Researcher: A tryptophan sits in a loop of our target, the archaeal UPF0235 protein D7H99_01040. We start from an 86-residue minibinder.

Target: MTLDGQAILHVKVHPAAKEEGIIGYNEWSGELKIAVKAIAEGGKANKALIHVISKSFNLPKEAVEITTGLKLKSKKVKLSTTDIQQIKDIIERKLA

Starting binder: SPRMRALVKEAKRIAIEAFKSFKKNGLKLLPKFRRMIRSVFKIIMSMDEEDEEEYELLDLISELMDALKAGDAEEAERLARKVLAQ

Folding the sequences together gives this model.
């Protein structure tokens, strides 16, 4: 079916938030807005981001990799999954 | 990178022209500016750049475009001033 079973998310991280989760979408940049409670310090926000994505998309944390923007709020995140439609469906539901 | 900075400068120019058009023509021309700015953003977001300052300006530009889409003149004015100050 697919060669690798991967999806790439463009994400903008909002650290030090009151609540964690998918909070919106930037239609201009194509970035999914994700809030984490962790502060942007010492990789804490990155770990929190992986956790939030893992839970939101029902993937093991090992299937979630930040590939670009480790030190930035704007990141590319690779999801290792064979069910790309499920990823799209979850995003649509969370943003509804 | 000089290329990313040039593209962000182009996005800035388009957004400011959209704001000027909003003041003169309301939302009539917004679909044109929406297409233009999304094209430039698409190119920028395809790059593997690590420039926080440029991404912060892109966020301001995005907020300005959101304010224009909402017809929020006061917010659009505030954001346009911030974009120009960058």
């Amino acid at each position: 079916m697919t060669l690798d079973g991967q999806a790439i998310l463009h994400v903008k991280v909002h650290p030090a938030a009151k609540e964690e989760g998918i909070i919106g979408y930037n239609e201009w940049s194509g970035e999914l807005k994700i809030a984490v409670k962790a502060i942007a310090e010492g990789g804490k926000a990155n770990k929190a981001l992986i956790h939030v994505i893992s839970k939101s998309f029902n993937l093991p944390k090992e299937a979630v990799e930040i590939t670009t923007g480790l030190k930035l709020k704007s990141k590319k995140v690779k999801l290792s999954t064979t069910d790309i439609q499920q990823i799209k469906d979850i995003i649509e539901r969370k943003l509804a | 990178s000089p290329r990313m900075r040039a593209l962000v400068k182009e996005a800035k120019r388009i957004a400011i022209e959209a704001f000027k058009s909003f003041k003169k023509n309301g939302l009539k021309l917004l679909p044109k500016f929406r297409r233009m700015i999304r094209s430039v953003f698409k190119i920028i977001m395809s790059m593997d750049e690590e420039d926080e300052e440029e991404y912060e300006l892109l966020d301001l530009i995005s907020e300005l475009m959101d304010a224009l889409k909402a017809g929020d003149a006061e917010e659009a004015e505030r954001l346009a001033r911030k974009v120009l100050a960058q």

Modeller: That is the target's W28, which lies against binder helices 2 and 3. Every structure and binding change here comes from computation, not experiment.

Researcher: Summarise the predicted consequence of the first round's replacements, M45E with Y55F.

Modeller: Greatly reduced binding. M45, in helix 2, rests against the target's S29 and E31, and Y55, in helix 3, against L72 and S74. The variant has no reliable placement. Glutamate may repel E31, but the lost tyrosine hydroxyl could also matter.

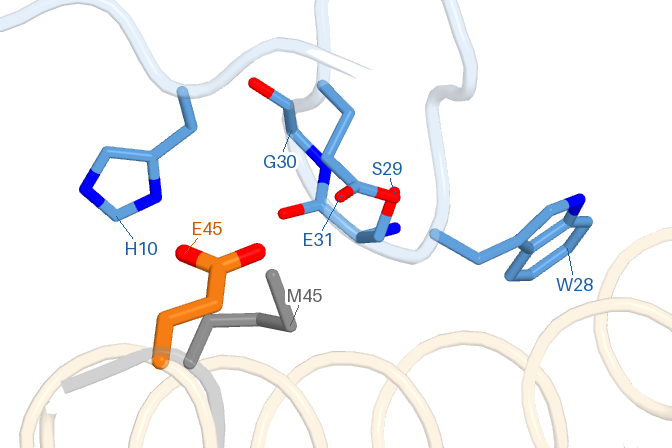
M45E laid onto the earlier pose near target S29 and E31, with the old side chain gray, the new orange and target residues blue. These views use one predicted model apiece and draw its polar contacts as dashes; the discussion ignores those that don't recur across predictions.

Researcher: If E50V were made, would it lose grip?

Modeller: Yes, its predicted grip loosens. This loop glutamate hydrogen-bonds to the target's G69 backbone and leans on L72. Valine, shorter and nonpolar, only grazes L72, and binder M45's backbone bond to target K76 also disappears.

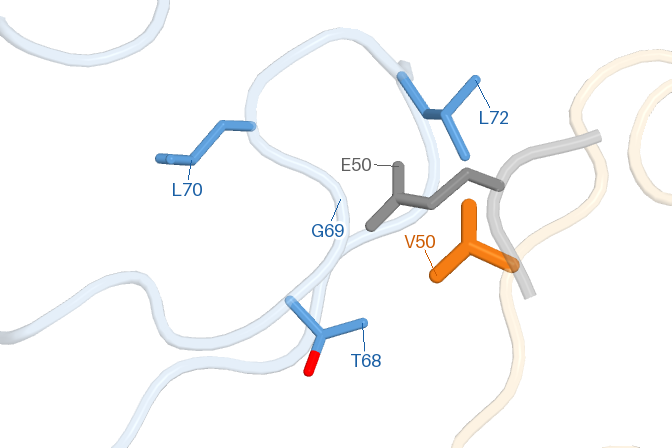
E50V near target G69 and L72.

Researcher: Would I37T with D59R tighten or loosen the grip?

Modeller: Loosen it greatly, by prediction, leaving no dependable pose. I37, in helix 2, lies against W28, while D59, in helix 3, forms a salt bridge with target K12. Threonine offers less hydrophobic surface and arginine may repel K12; either could be responsible.

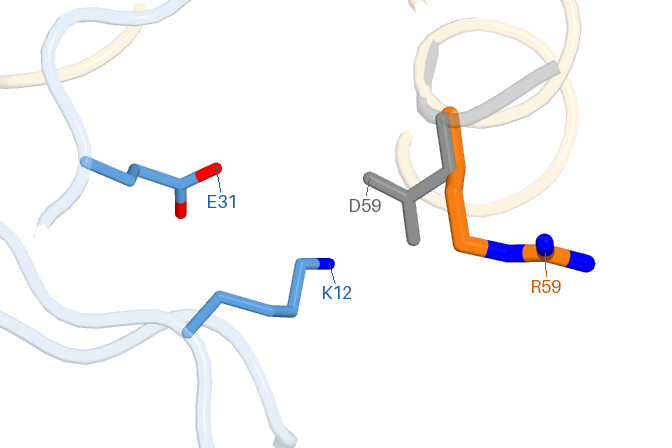
D59R laid onto the earlier pose near target K12 and E31.

Researcher: Does F33Y lose affinity?

Modeller: No, it gains predicted affinity and becomes the running best. Neither ring at this helix 2 position steadily touches the target. Hydrogen bonds appear elsewhere, linking binder S46 with target K76 and binder E52 with the K73 backbone, so the hydroxyl presumably acts indirectly.

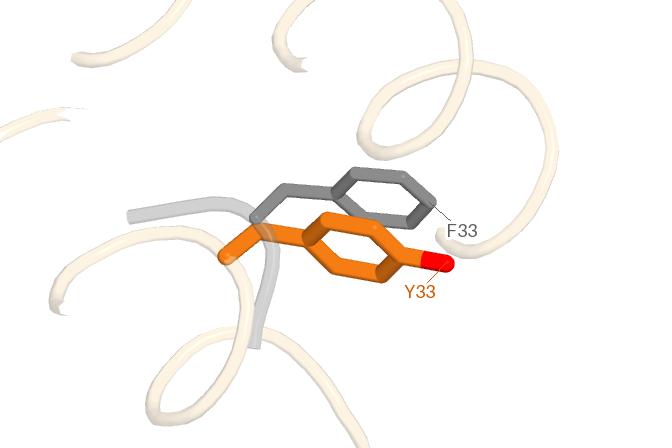
F33Y, with no target residue close enough to draw.

Researcher: True or false: M45N with Y55N would outperform the running best.

Modeller: False, it is predicted to underperform badly, without a credible pose. Small, polar asparagines probably cannot replace methionine against the target's S29 and E31, or tyrosine against L72 and S74. Again the two effects are inseparable.

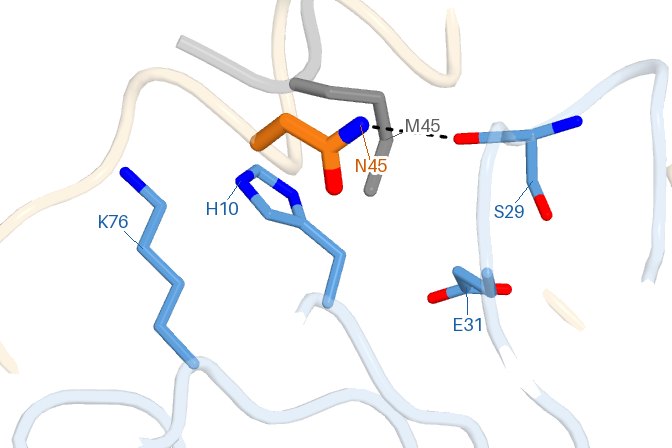
M45N near target S29, E31 and K76.

Researcher: Summarise the expected effect of E50I.

Modeller: Reduced binding. The glutamate contacts L72, which isoleucine merely brushes. Binder Y55 trades L72 for target E31, and E52's bond to K73 vanishes. As with valine, a branched hydrophobic side chain seems ill suited to this loop position.

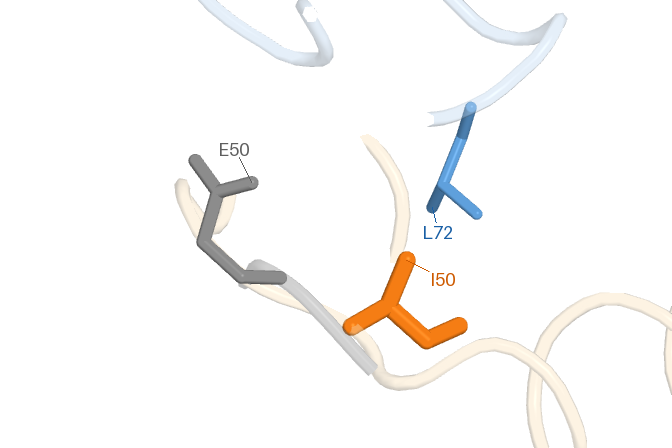
E50I near target L72, with the old binder laid onto the new pose.

Researcher: Would K69R lose grip?

Modeller: Yes, its modelled grip loosens. Both residues form a salt bridge from helix 3 to target E27, but the bonds that arrived with F33Y disappear. Arginine's bulkier tip may shift the fit despite preserving the charge.

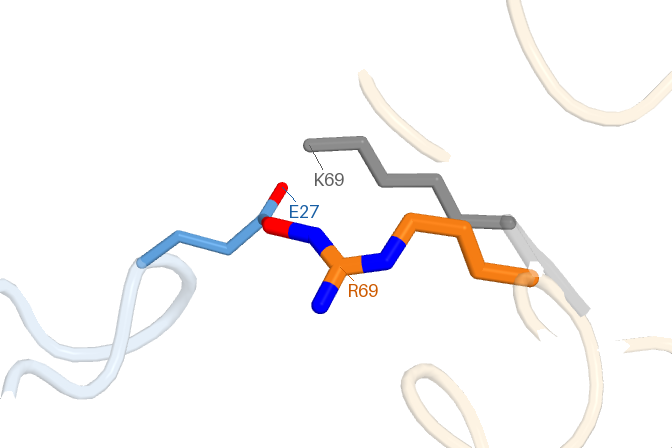
K69R beside target E27.

Researcher: Would R38H with S62T tighten or loosen it?

Modeller: Loosen it sharply, in the prediction, with no trustworthy placement. R38, in helix 2, flanks W28; S62, in helix 3, hydrogen-bonds to both W28 and target N26. Histidine's shorter reach or threonine's extra methyl might spoil that fit.

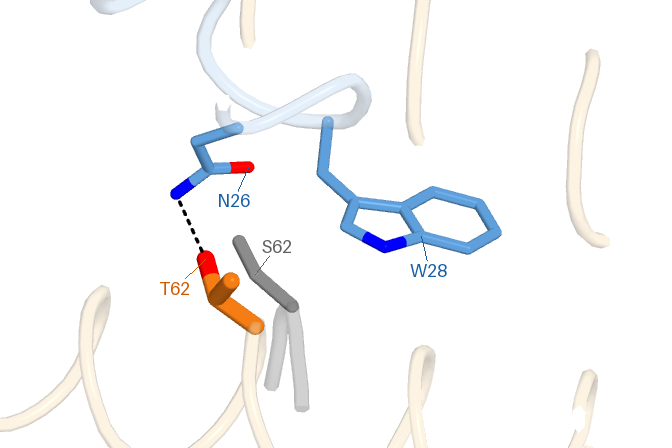
S62T beside target N26 and W28.

Researcher: Does E49D with L68I lose affinity?

Modeller: No, predicted affinity rises, and both replacements join the running best. The loop residue E49 skims L72, whereas aspartate makes no lasting contact, nor does either residue at 68 in helix 3. The E52–K73 bond and S62's backbone bond with W28 are lost, so contacts don't explain the gain.

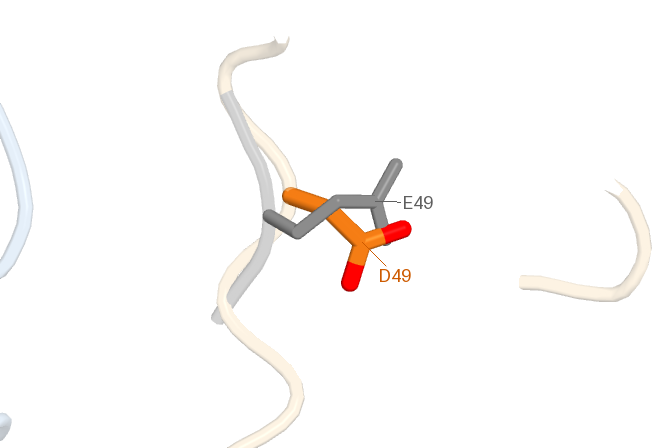
E49D, with no target residue within drawing range.

Researcher: True or false: F19Y would outperform the running best.

Modeller: False, they roughly tie in the prediction, so F19 stays. Neither ring at this helix 1 position engages the target, which probably leaves the hydroxyl little to contribute.

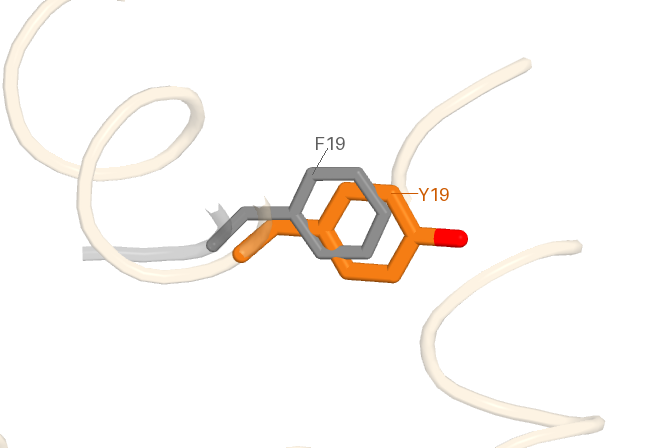
F19Y, with no target residue near enough to show.

Researcher: Summarise the predicted consequence of M47W.

Modeller: Essentially unaltered binding, so M47 stays. This loop position bonds to target K76 through backbone, which tryptophan preserves. Binder D48 gains a hydrogen bond and packing with target T68, without evident benefit.

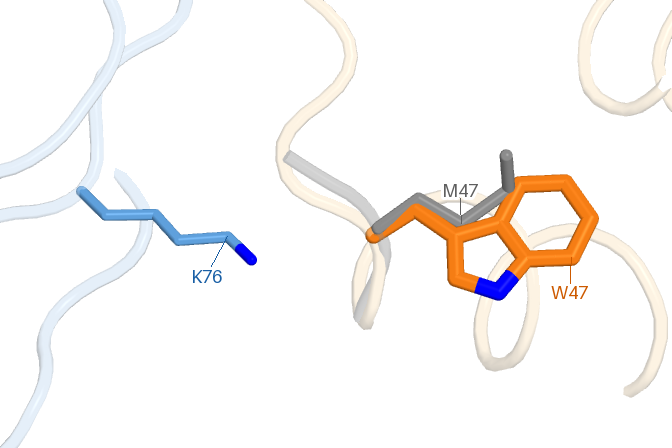
M47W beside target K76.

Researcher: If M65V were made, would it lose grip?

Modeller: Yes, its predicted grip loosens drastically. M65 reaches from helix 3 to W28, and with valine no convincing pose emerges. Its short, branched side chain probably leaves a gap beside the ring, and it also suits helices less well.

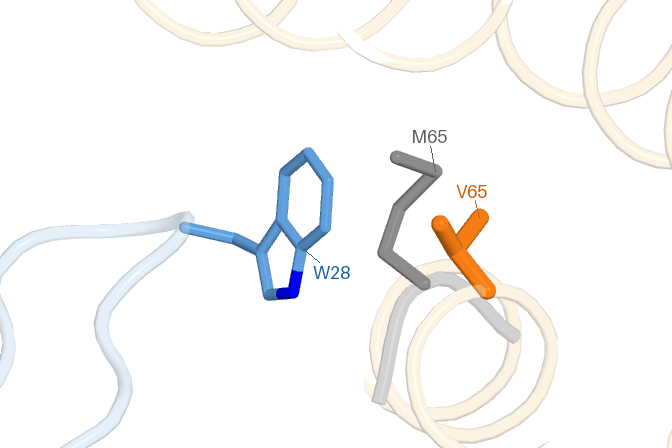
M65V beside target W28.

Researcher: Would D59N tighten or loosen the grip?

Modeller: Loosen it, by prediction. Neutral asparagine gives up the salt bridge and only skims the target's K12 and N26, although binder E56 now pairs with K12. Together with the arginine round, this suggests that negative charge at 59 is worthwhile despite the target's nearby E31.

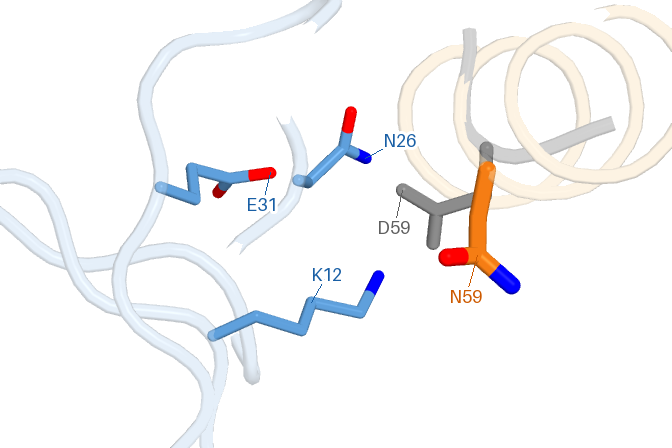
D59N near target K12, N26 and E31.

Researcher: Does L30F with E54L lose affinity?

Modeller: No, it gains predicted affinity, and both are carried forward. In helix 2, F30 reaches W28, which leucine did not steadily do. Position 54, in helix 3, makes no regular target contact either way. D48 settles against T68 and S62 regains its backbone bond with W28, while the S46–K76 bond goes. Extra aromatic packing is a plausible cause, but neither replacement appears alone.

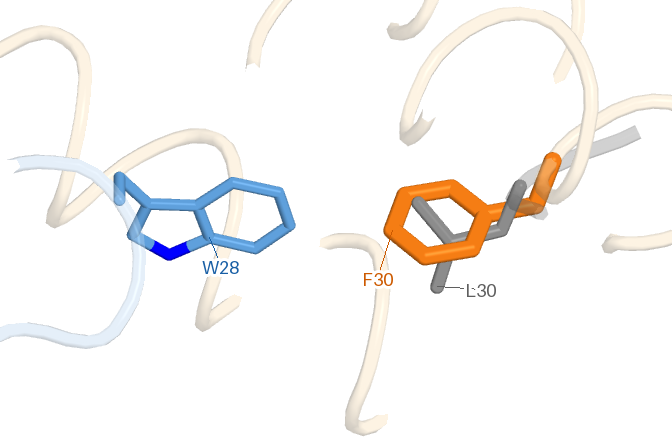
L30F beside target W28.

Researcher: True or false: I37V with S46A would outperform the running best.

Modeller: False, a near tie is predicted, and neither is kept. Both sit in helix 2, where valine still meets W28 and alanine, like serine, grazes K76. R38 gains a hydrogen bond to the target's E27 backbone as S62 loses its backbone bond with W28. A slightly smaller hydrophobic residue seems tolerable at 37.

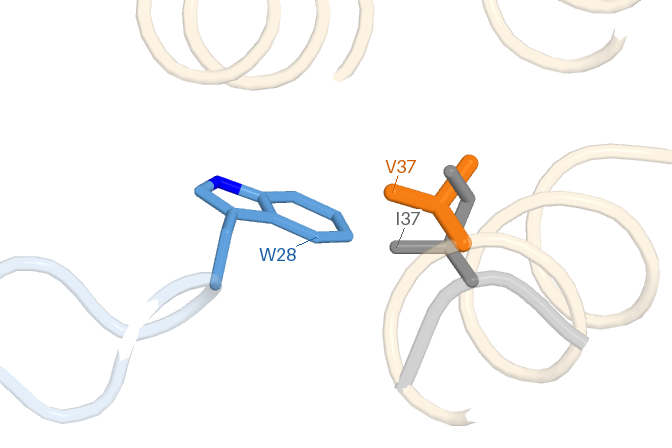
I37V beside target W28.

Researcher: Summarise the expected effect of E52A.

Modeller: Much the same binding, so E52 stays. This helix 3 glutamate rests on L72, which alanine hardly reaches, so that contact appears dispensable.

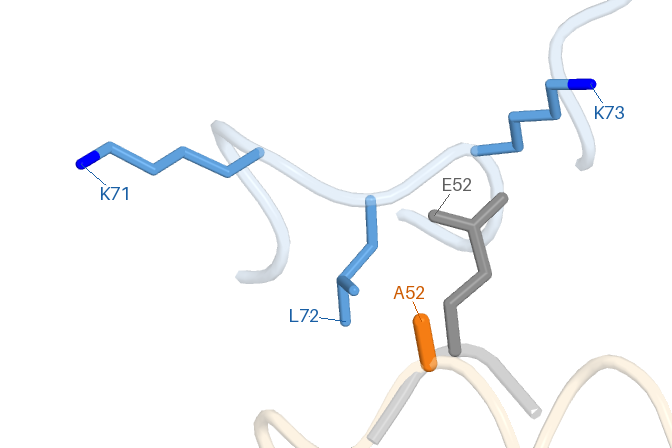
E52A near target K71, L72 and K73.

Researcher: Which design is best overall?

Modeller: The one carrying L30F, F33Y, E49D, E54L and L68I. It is predicted to bind far better than the start, with a confidently modelled interface.

Final binder: SPRMRALVKEAKRIAIEAFKSFKKNGLKLFPKYRRMIRSVFKIIMSMDDEDEELYELLDLISELMDAIKAGDAEEAERLARKVLAQ

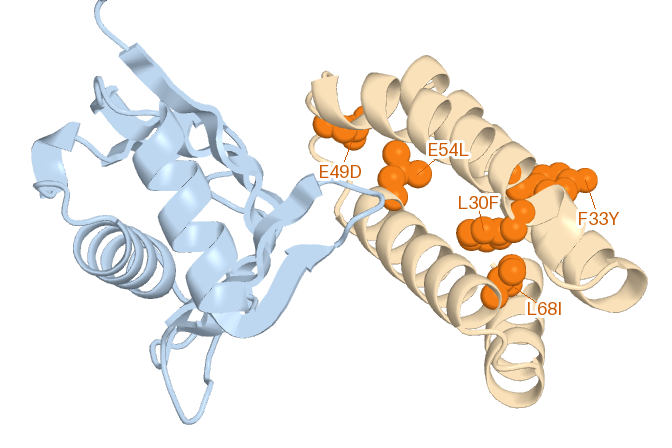
The final complex, with the target pale blue, the binder pale orange and side chains that differ from the start as orange spheres.

Researcher: What does this target want from a binder?

Modeller: The predictions favor enclosing W28 with hydrophobic side chains, namely F30, I37, F41 and especially the long M65, alongside R34 and R38. Around that pocket, they favor a small S62 bonding to target N26, D66 bonding to W28, and complementary charges: D59 for K12, D48 for K76 and K69 for E27. Farther along, the large M45 and Y55 cover the target's S29, E31, L72 and S74.

They disfavor shortening M65 to valine, removing D59's charge, arginine at 69 and branched hydrophobic residues at 50. The paired replacements at 45 and 55, and at 38 and 62, also look costly, though individual blame is unresolved. Positions 19, 47 and 52 appear more forgiving, and positions without steady target contact, such as 33, can still improve predicted binding.